The target was an Hpt domain-containing protein from Tateyamaria, possibly a single domain of it.

Target sequence: MAIDHDALKKLLDIVGGDPEDLAEFIEDFIEIAPNLVAEMRDGSSAADWEKVRIAAHTLKSNAKDLGAPDLSELSKALEDQCKTGNTAESVVLIDQIAAQTTAATAGLSEIDPATL

Starting nanobody, numbered sequentially along the chain: QVQLVESGGGLVQAGGSLRLSCAVSGRTFSNFWVGWFRQAPGKEREFVATINWRYGITLYADSVKGRFTISRDTAKNMVFLQMNSLKIEDTALYYCAVSGRVSTLGIDDPDSYDYWGQGTQVTVSS

All structures and binding effects described here were computed, not measured.

## Variant 1

The binder replacements Arg101→Ser and Tyr115→Phe scored far below the starting design, which remained the reference. In CDR3, Arg101 had rested against target Ser61 and formed a salt bridge with target Asp65, while Tyr115 lay against target Ile54. Serine cannot keep that bridge, a plausible cost, but the variant had no reliable modelled pose to inspect.

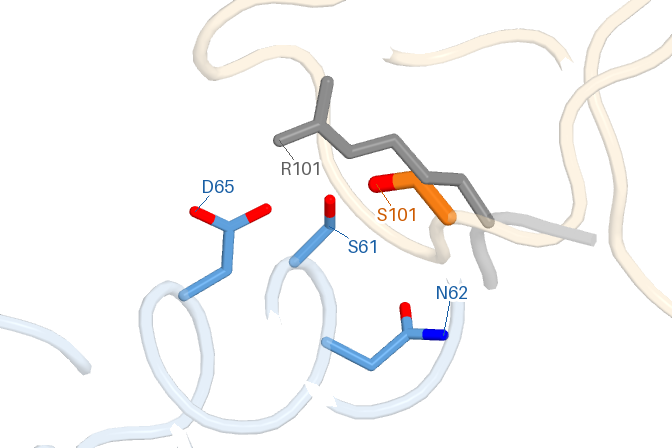
Arg101→Ser, with the old side chain in gray, the new one in orange, and target Ser61, Asn62 and Asp65 in blue. Here and below, any dashes link polar atoms that lie close in one sampled model; some don't hold up in repeat predictions, and the text doesn't count them.

## Variant 2

Val102→Leu with Leu105→Phe gave a large predicted loss. Val102 had nestled among target Phe25, Asp28 and Asn62, and Leu105 against target Ile14 and Asp65. The nanobody could no longer be placed with confidence, perhaps because one or both larger side chains fitted poorly.

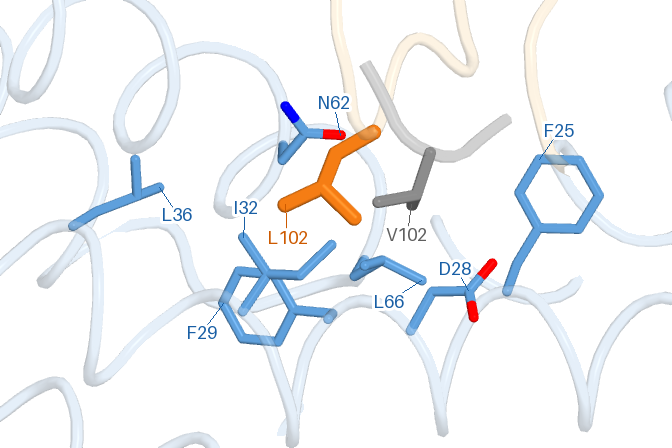
Val102→Leu among target residues including Phe25, Asp28, Phe29 and Asn62.

## Variant 3

Tyr55→Arg and Asp109→Glu ranked higher and became the reference. In CDR2, Tyr55 had touched target Glu24 and hydrogen-bonded to target Asp28. Arginine kept the packing and made salt bridges to target Glu24, Glu27 and Asp28. Binder position 109 had no stable contact either way, so matching the acidic patch was the likelier explanation, though it was not tested alone.

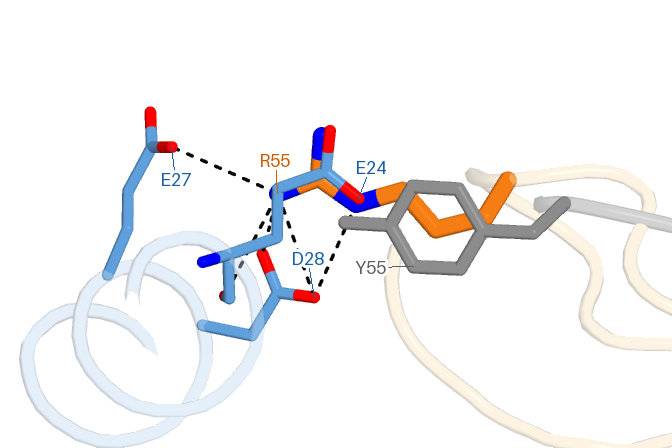
Tyr55→Arg beside target Glu24, Glu27 and Asp28.

## Variant 4

With Ser103→Thr and Asp114→Val, the modelled interaction got much weaker. In CDR3, Ser103 had contacted target Phe25, and Asp114 target Ile54 and His57. Removing the polar group at 114 may have mattered, but no dependable pose emerged, and the two effects could not be separated.

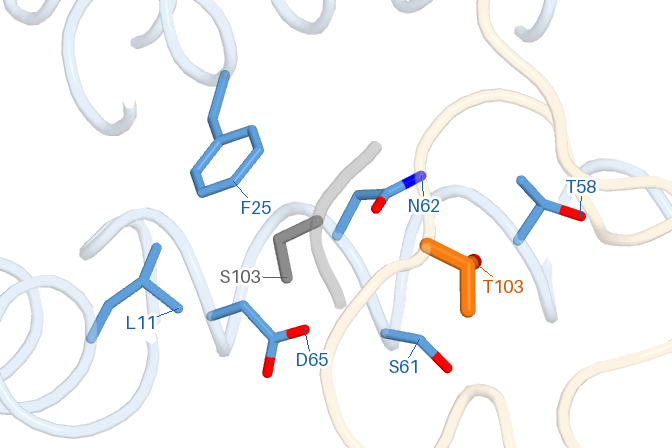
Ser103→Thr, overlaid on the reference pose, near target Leu11, Phe25 and Asp65.

## Variant 5

Arg101→Lys plus Leu105→Ile ranked about level with the reference and was not kept. Lysine preserved the salt bridge to target Asp65 and added a hydrogen bond to target Ser61. Isoleucine, like leucine, met target Leu11, Ile14 and Asp65. Conserving the charge and the aliphatic surface apparently sufficed.

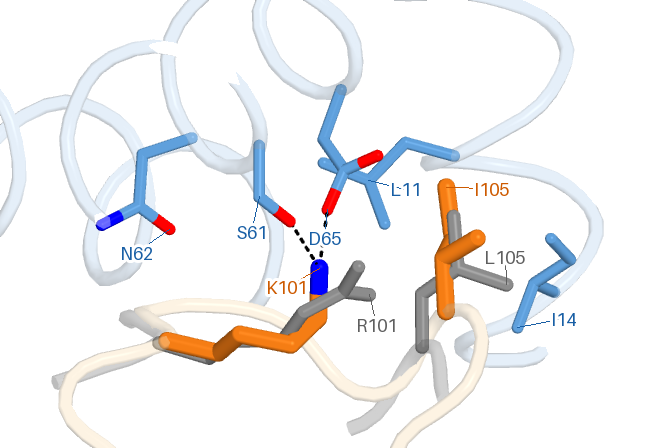
Arg101→Lys and Leu105→Ile with target Leu11, Ile14, Ser61 and Asp65.

## Variant 6

Asn31→Phe and Arg54→Lys left the prediction essentially unchanged, so the reference stood. In CDR1, phenylalanine gave up Asn31's hydrogen bond and packing with target Asp28. In CDR2, lysine retained the salt bridges to target Asp28 and Glu31. New packing elsewhere, including binder Phe32 against target Asp28 and Ile32, may have compensated.

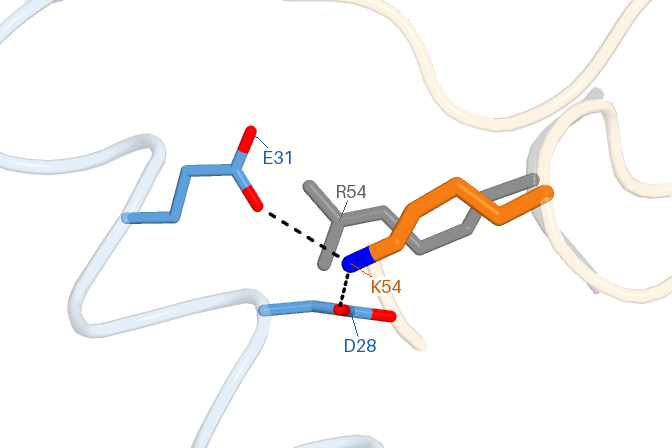
Arg54→Lys beside target Asp28 and Glu31.

## Variant 7

Asp114→Tyr with Tyr115→Phe scored below the reference. Tyr114 still lay against target Ile54 and His57 and gained a backbone hydrogen bond to target Arg53. Phe115, however, lost tyrosine's contact with target Ile54 and only grazed target Glu50, which may have outweighed the new bond.

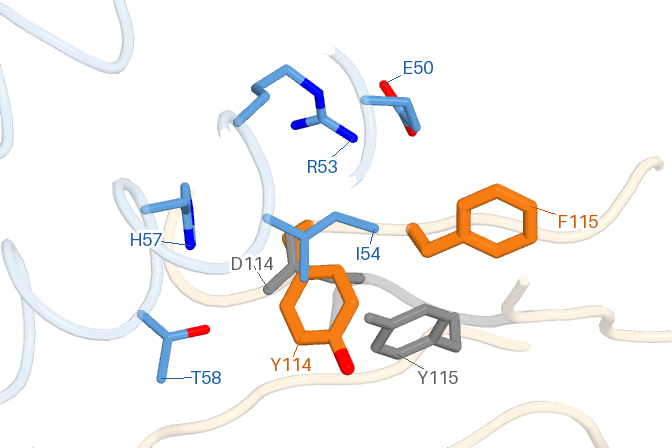
Asp114→Tyr and Tyr115→Phe with target Glu50, Arg53, Ile54 and His57.

## Variant 8

Ile107→Leu and Asp114→Asn brought a predicted gain, and both were carried forward. Asn114 stayed against target Ile54 and exchanged packing on target His57 for a hydrogen bond to target Thr58, which aspartate had made in the starting design. A neutral polar group may suit this spot. Binder position 107 made no lasting contact before or after, though an indirect effect on CDR3 remained possible.

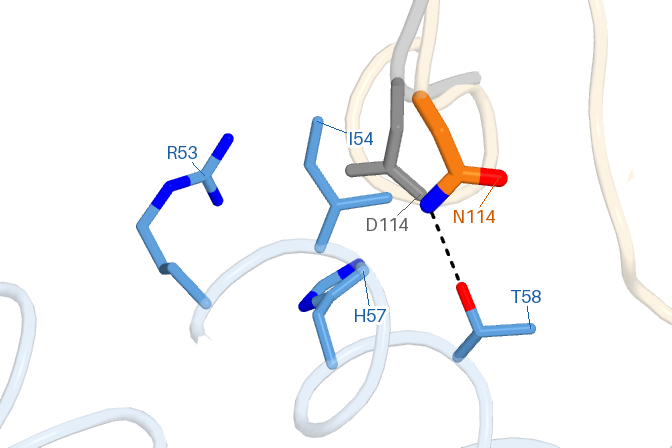
Asp114→Asn near target Arg53, Ile54, His57 and Thr58.

## Variant 9

The modelled interaction got stronger with Ser30→Gly and Ser103→Thr, making this the new reference. Threonine kept serine's contacts with target Leu11 and Phe25 and added packing and a hydrogen bond with target Asp65. Its methyl and hydroxyl groups plausibly suited this partly greasy, partly polar surface. Gly30 only brushed target Glu31, where serine had packed, but neighbouring binder Phe29 gained contacts with target Asn35 and Glu39, so either replacement could have contributed.

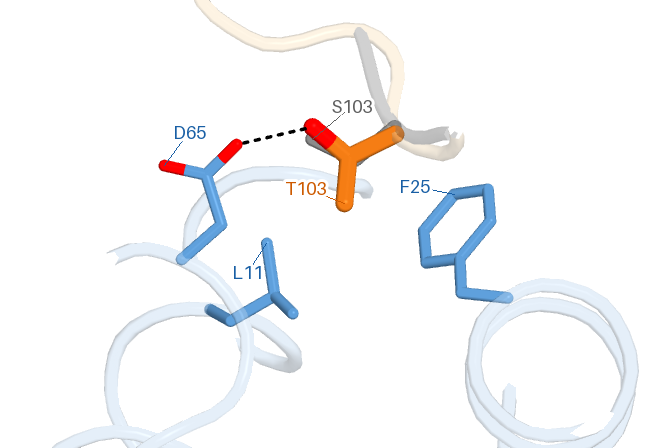
Ser103→Thr with target Leu11, Phe25 and Asp65.

## Variant 10

Val102→Asp together with Asp111→Pro ranked far lower. Val102 had sat against target Phe25, Asp28, Phe29 and Asn62, an unwelcoming setting for a negative charge. Asp111 had made a backbone hydrogen bond to target His57, which proline could disturb. Both explanations were inferences, as no trustworthy pose was found.

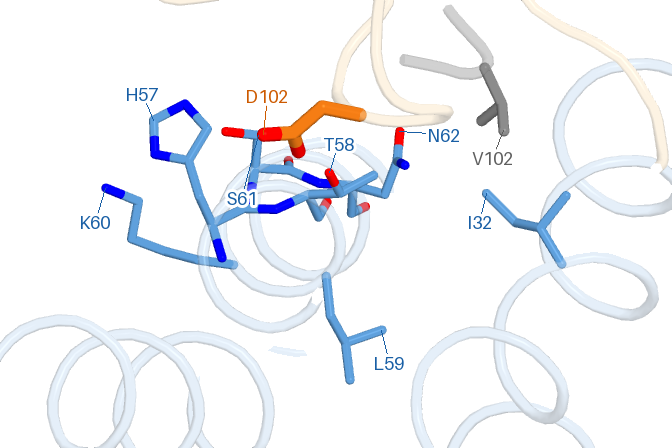
Val102→Asp, overlaid on the reference pose, with target residues including Ile32, Thr58 and Asn62.

## Variant 11

A large predicted loss followed Arg101→Asn and Thr103→Val. Asn101 lay against target Ile32 instead of bridging to target Asp65. Val103 still touched target Leu11 and Phe25 but had no hydroxyl to bond with that aspartate. The pose shifted and the CDR2 salt bridges rearranged, suggesting that target Asp65 had helped hold the binder in register.

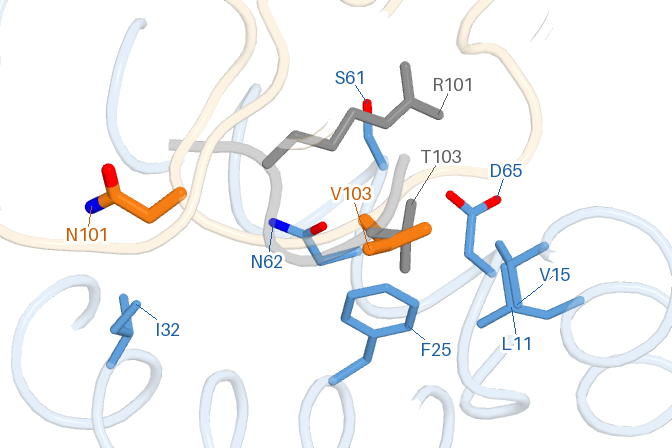
Arg101→Asn and Thr103→Val with target Leu11, Phe25, Ile32 and Asp65.

## Variant 12

Val102→Ala and Leu105→Arg were expected to hurt badly. Alanine would cover less of target Phe25 and Phe29 than valine had. Arginine might have paired with target Asp65, but would also bring charge to where leucine had met target Leu11. Lost hydrophobic packing was a reasonable guess, although the binder's placement was too uncertain to confirm it.

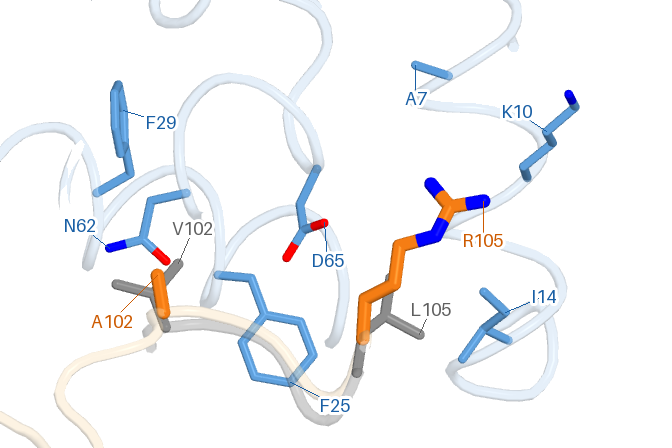
Val102→Ala and Leu105→Arg with target residues including Ile14, Phe25, Phe29 and Asp65.

## Variant 13

Thr104→Val plus Tyr115→Glu scored far below the reference. Thr104 had only skimmed target Val15 and Phe25, whereas valine, in a shifted pose, met target Leu11 and Ile14 and made a backbone hydrogen bond to target Asp65. Glu115 lost tyrosine's packing on target Ile54, and binder Arg27 lost its salt bridge to target Glu39. The new contacts apparently could not repay those losses.

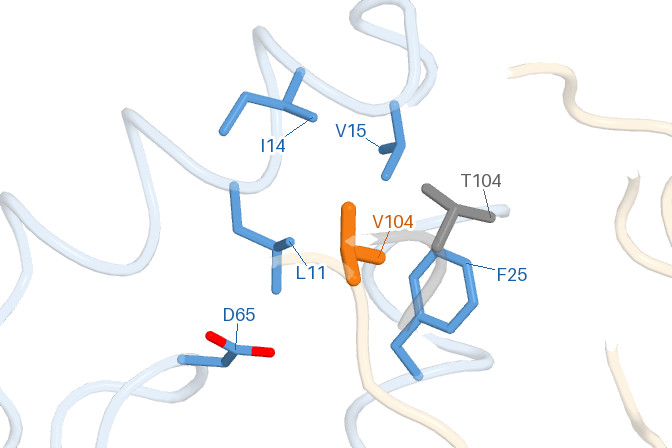
Thr104→Val among target Leu11, Ile14, Val15, Phe25 and Asp65.

## Variant 14

Gly100→Asp and Asn114→Val weakened the modelled interaction. Asp100 kept glycine's backbone hydrogen bond to target Asn62 and added contact with target Ile32. Val114 touched target Ile54 and His57 but lost the hydrogen bond to target Thr58, and binder Arg27 again parted from target Glu39. Those losses, or extra negative charge facing an acidic target, could explain the drop.

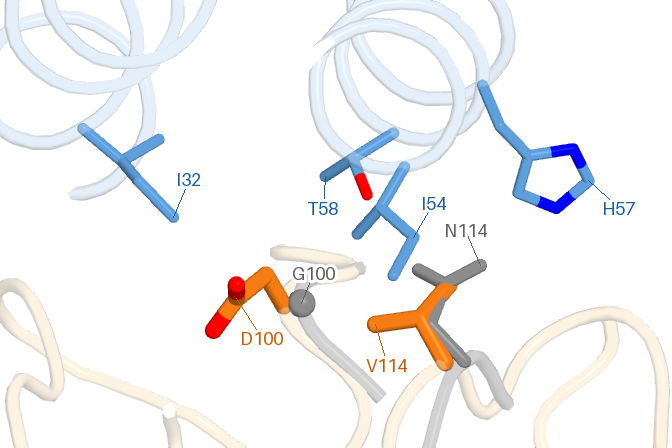
Gly100→Asp and Asn114→Val with target Ile32, Ile54, His57 and Thr58.

## Variant 15

Arg55→Ile with Tyr115→Thr ranked much lower. The binder adopted a different pose, with Ile55 against target Asp21 and Phe25 in place of arginine's salt bridges to target Glu24 and Asp28. Thr115 had no consistent contact, whereas tyrosine had rested on target Ile54. Removing both footholds probably undermined the earlier arrangement.

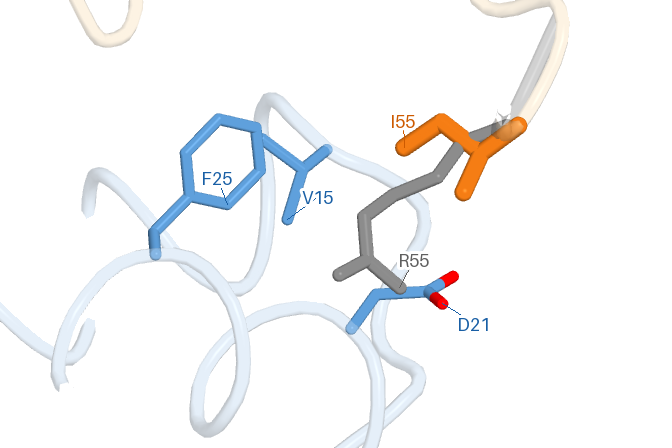
Arg55→Ile, with the old binder overlaid on the new pose, near target Val15, Asp21 and Phe25.

## Variant 16

Val102→Met and Thr104→Leu produced a predicted loss. Methionine kept the backbone hydrogen bond to target Asn62 and reached target Ile32, but left target Phe25. Leu104 settled against target Ile14 and Val15, a surface threonine had hardly engaged. Valine's particular fit may have counted for more than added hydrophobic bulk.

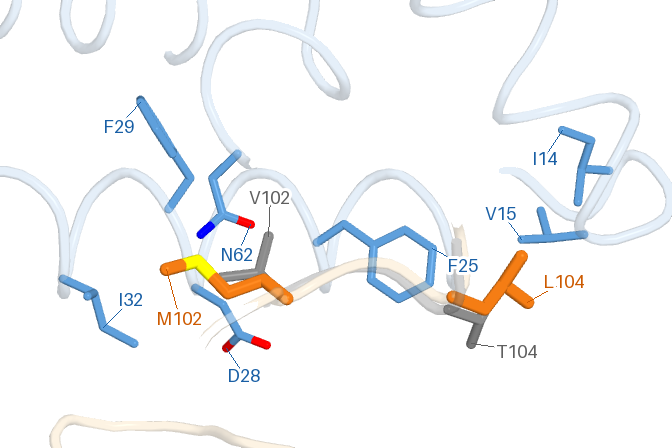
Val102→Met and Thr104→Leu with target Ile14, Val15, Phe25, Ile32 and Asn62.

## The final design and what the predictions favored

Variant 9 was the best overall and ranked far above the start. It carried Ser30→Gly, Tyr55→Arg, Ser103→Thr, Ile107→Leu, Asp109→Glu and Asp114→Asn.

Final sequence: QVQLVESGGGLVQAGGSLRLSCAVSGRTFGNFWVGWFRQAPGKEREFVATINWRRGITLYADSVKGRFTISRDTAKNMVFLQMNSLKIEDTALYYCAVSGRVTTLGLDEPDSYNYWGQGTQVTVSS

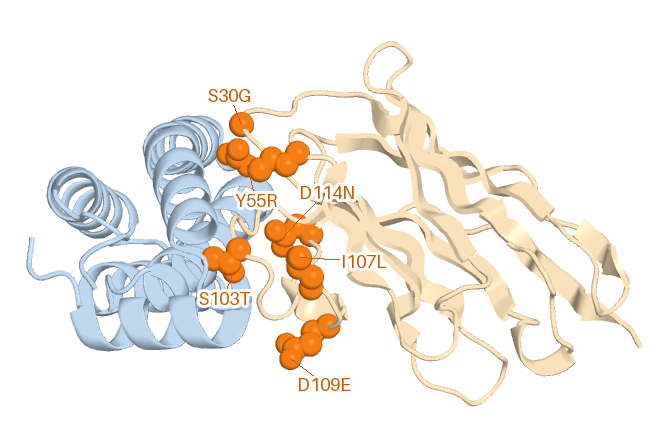
The final complex, with the target in pale blue, the binder in pale orange, and side chains that differ from the start as orange spheres.

Because replacements came in pairs, the preferences at individual positions were inferred. The predictions favored a CDR3 with compact, hydrophobic Val102 against target Phe25 and Phe29, supported by backbone hydrogen bonds from binder positions 100 and 102 to target Asn62. Around target Asp65 and Leu11, they favored arginine or lysine at binder position 101, threonine at 103, and leucine or isoleucine at 105.

On one flank, the target's acidic stretch from Glu24 to Glu31 was best matched by positive charges at binder positions 54 and 55. On the other, the preferred pair was binder Asn114, hydrogen-bonded to target Thr58, and binder Tyr115, resting on target Ile54.

The predictions argued against removing the positive charge at binder position 55 or 101, putting an aromatic or charged side chain at 105, or using valine or tyrosine at 114. Every variant that replaced binder Val102 or Tyr115 ranked lower, even when the change looked conservative.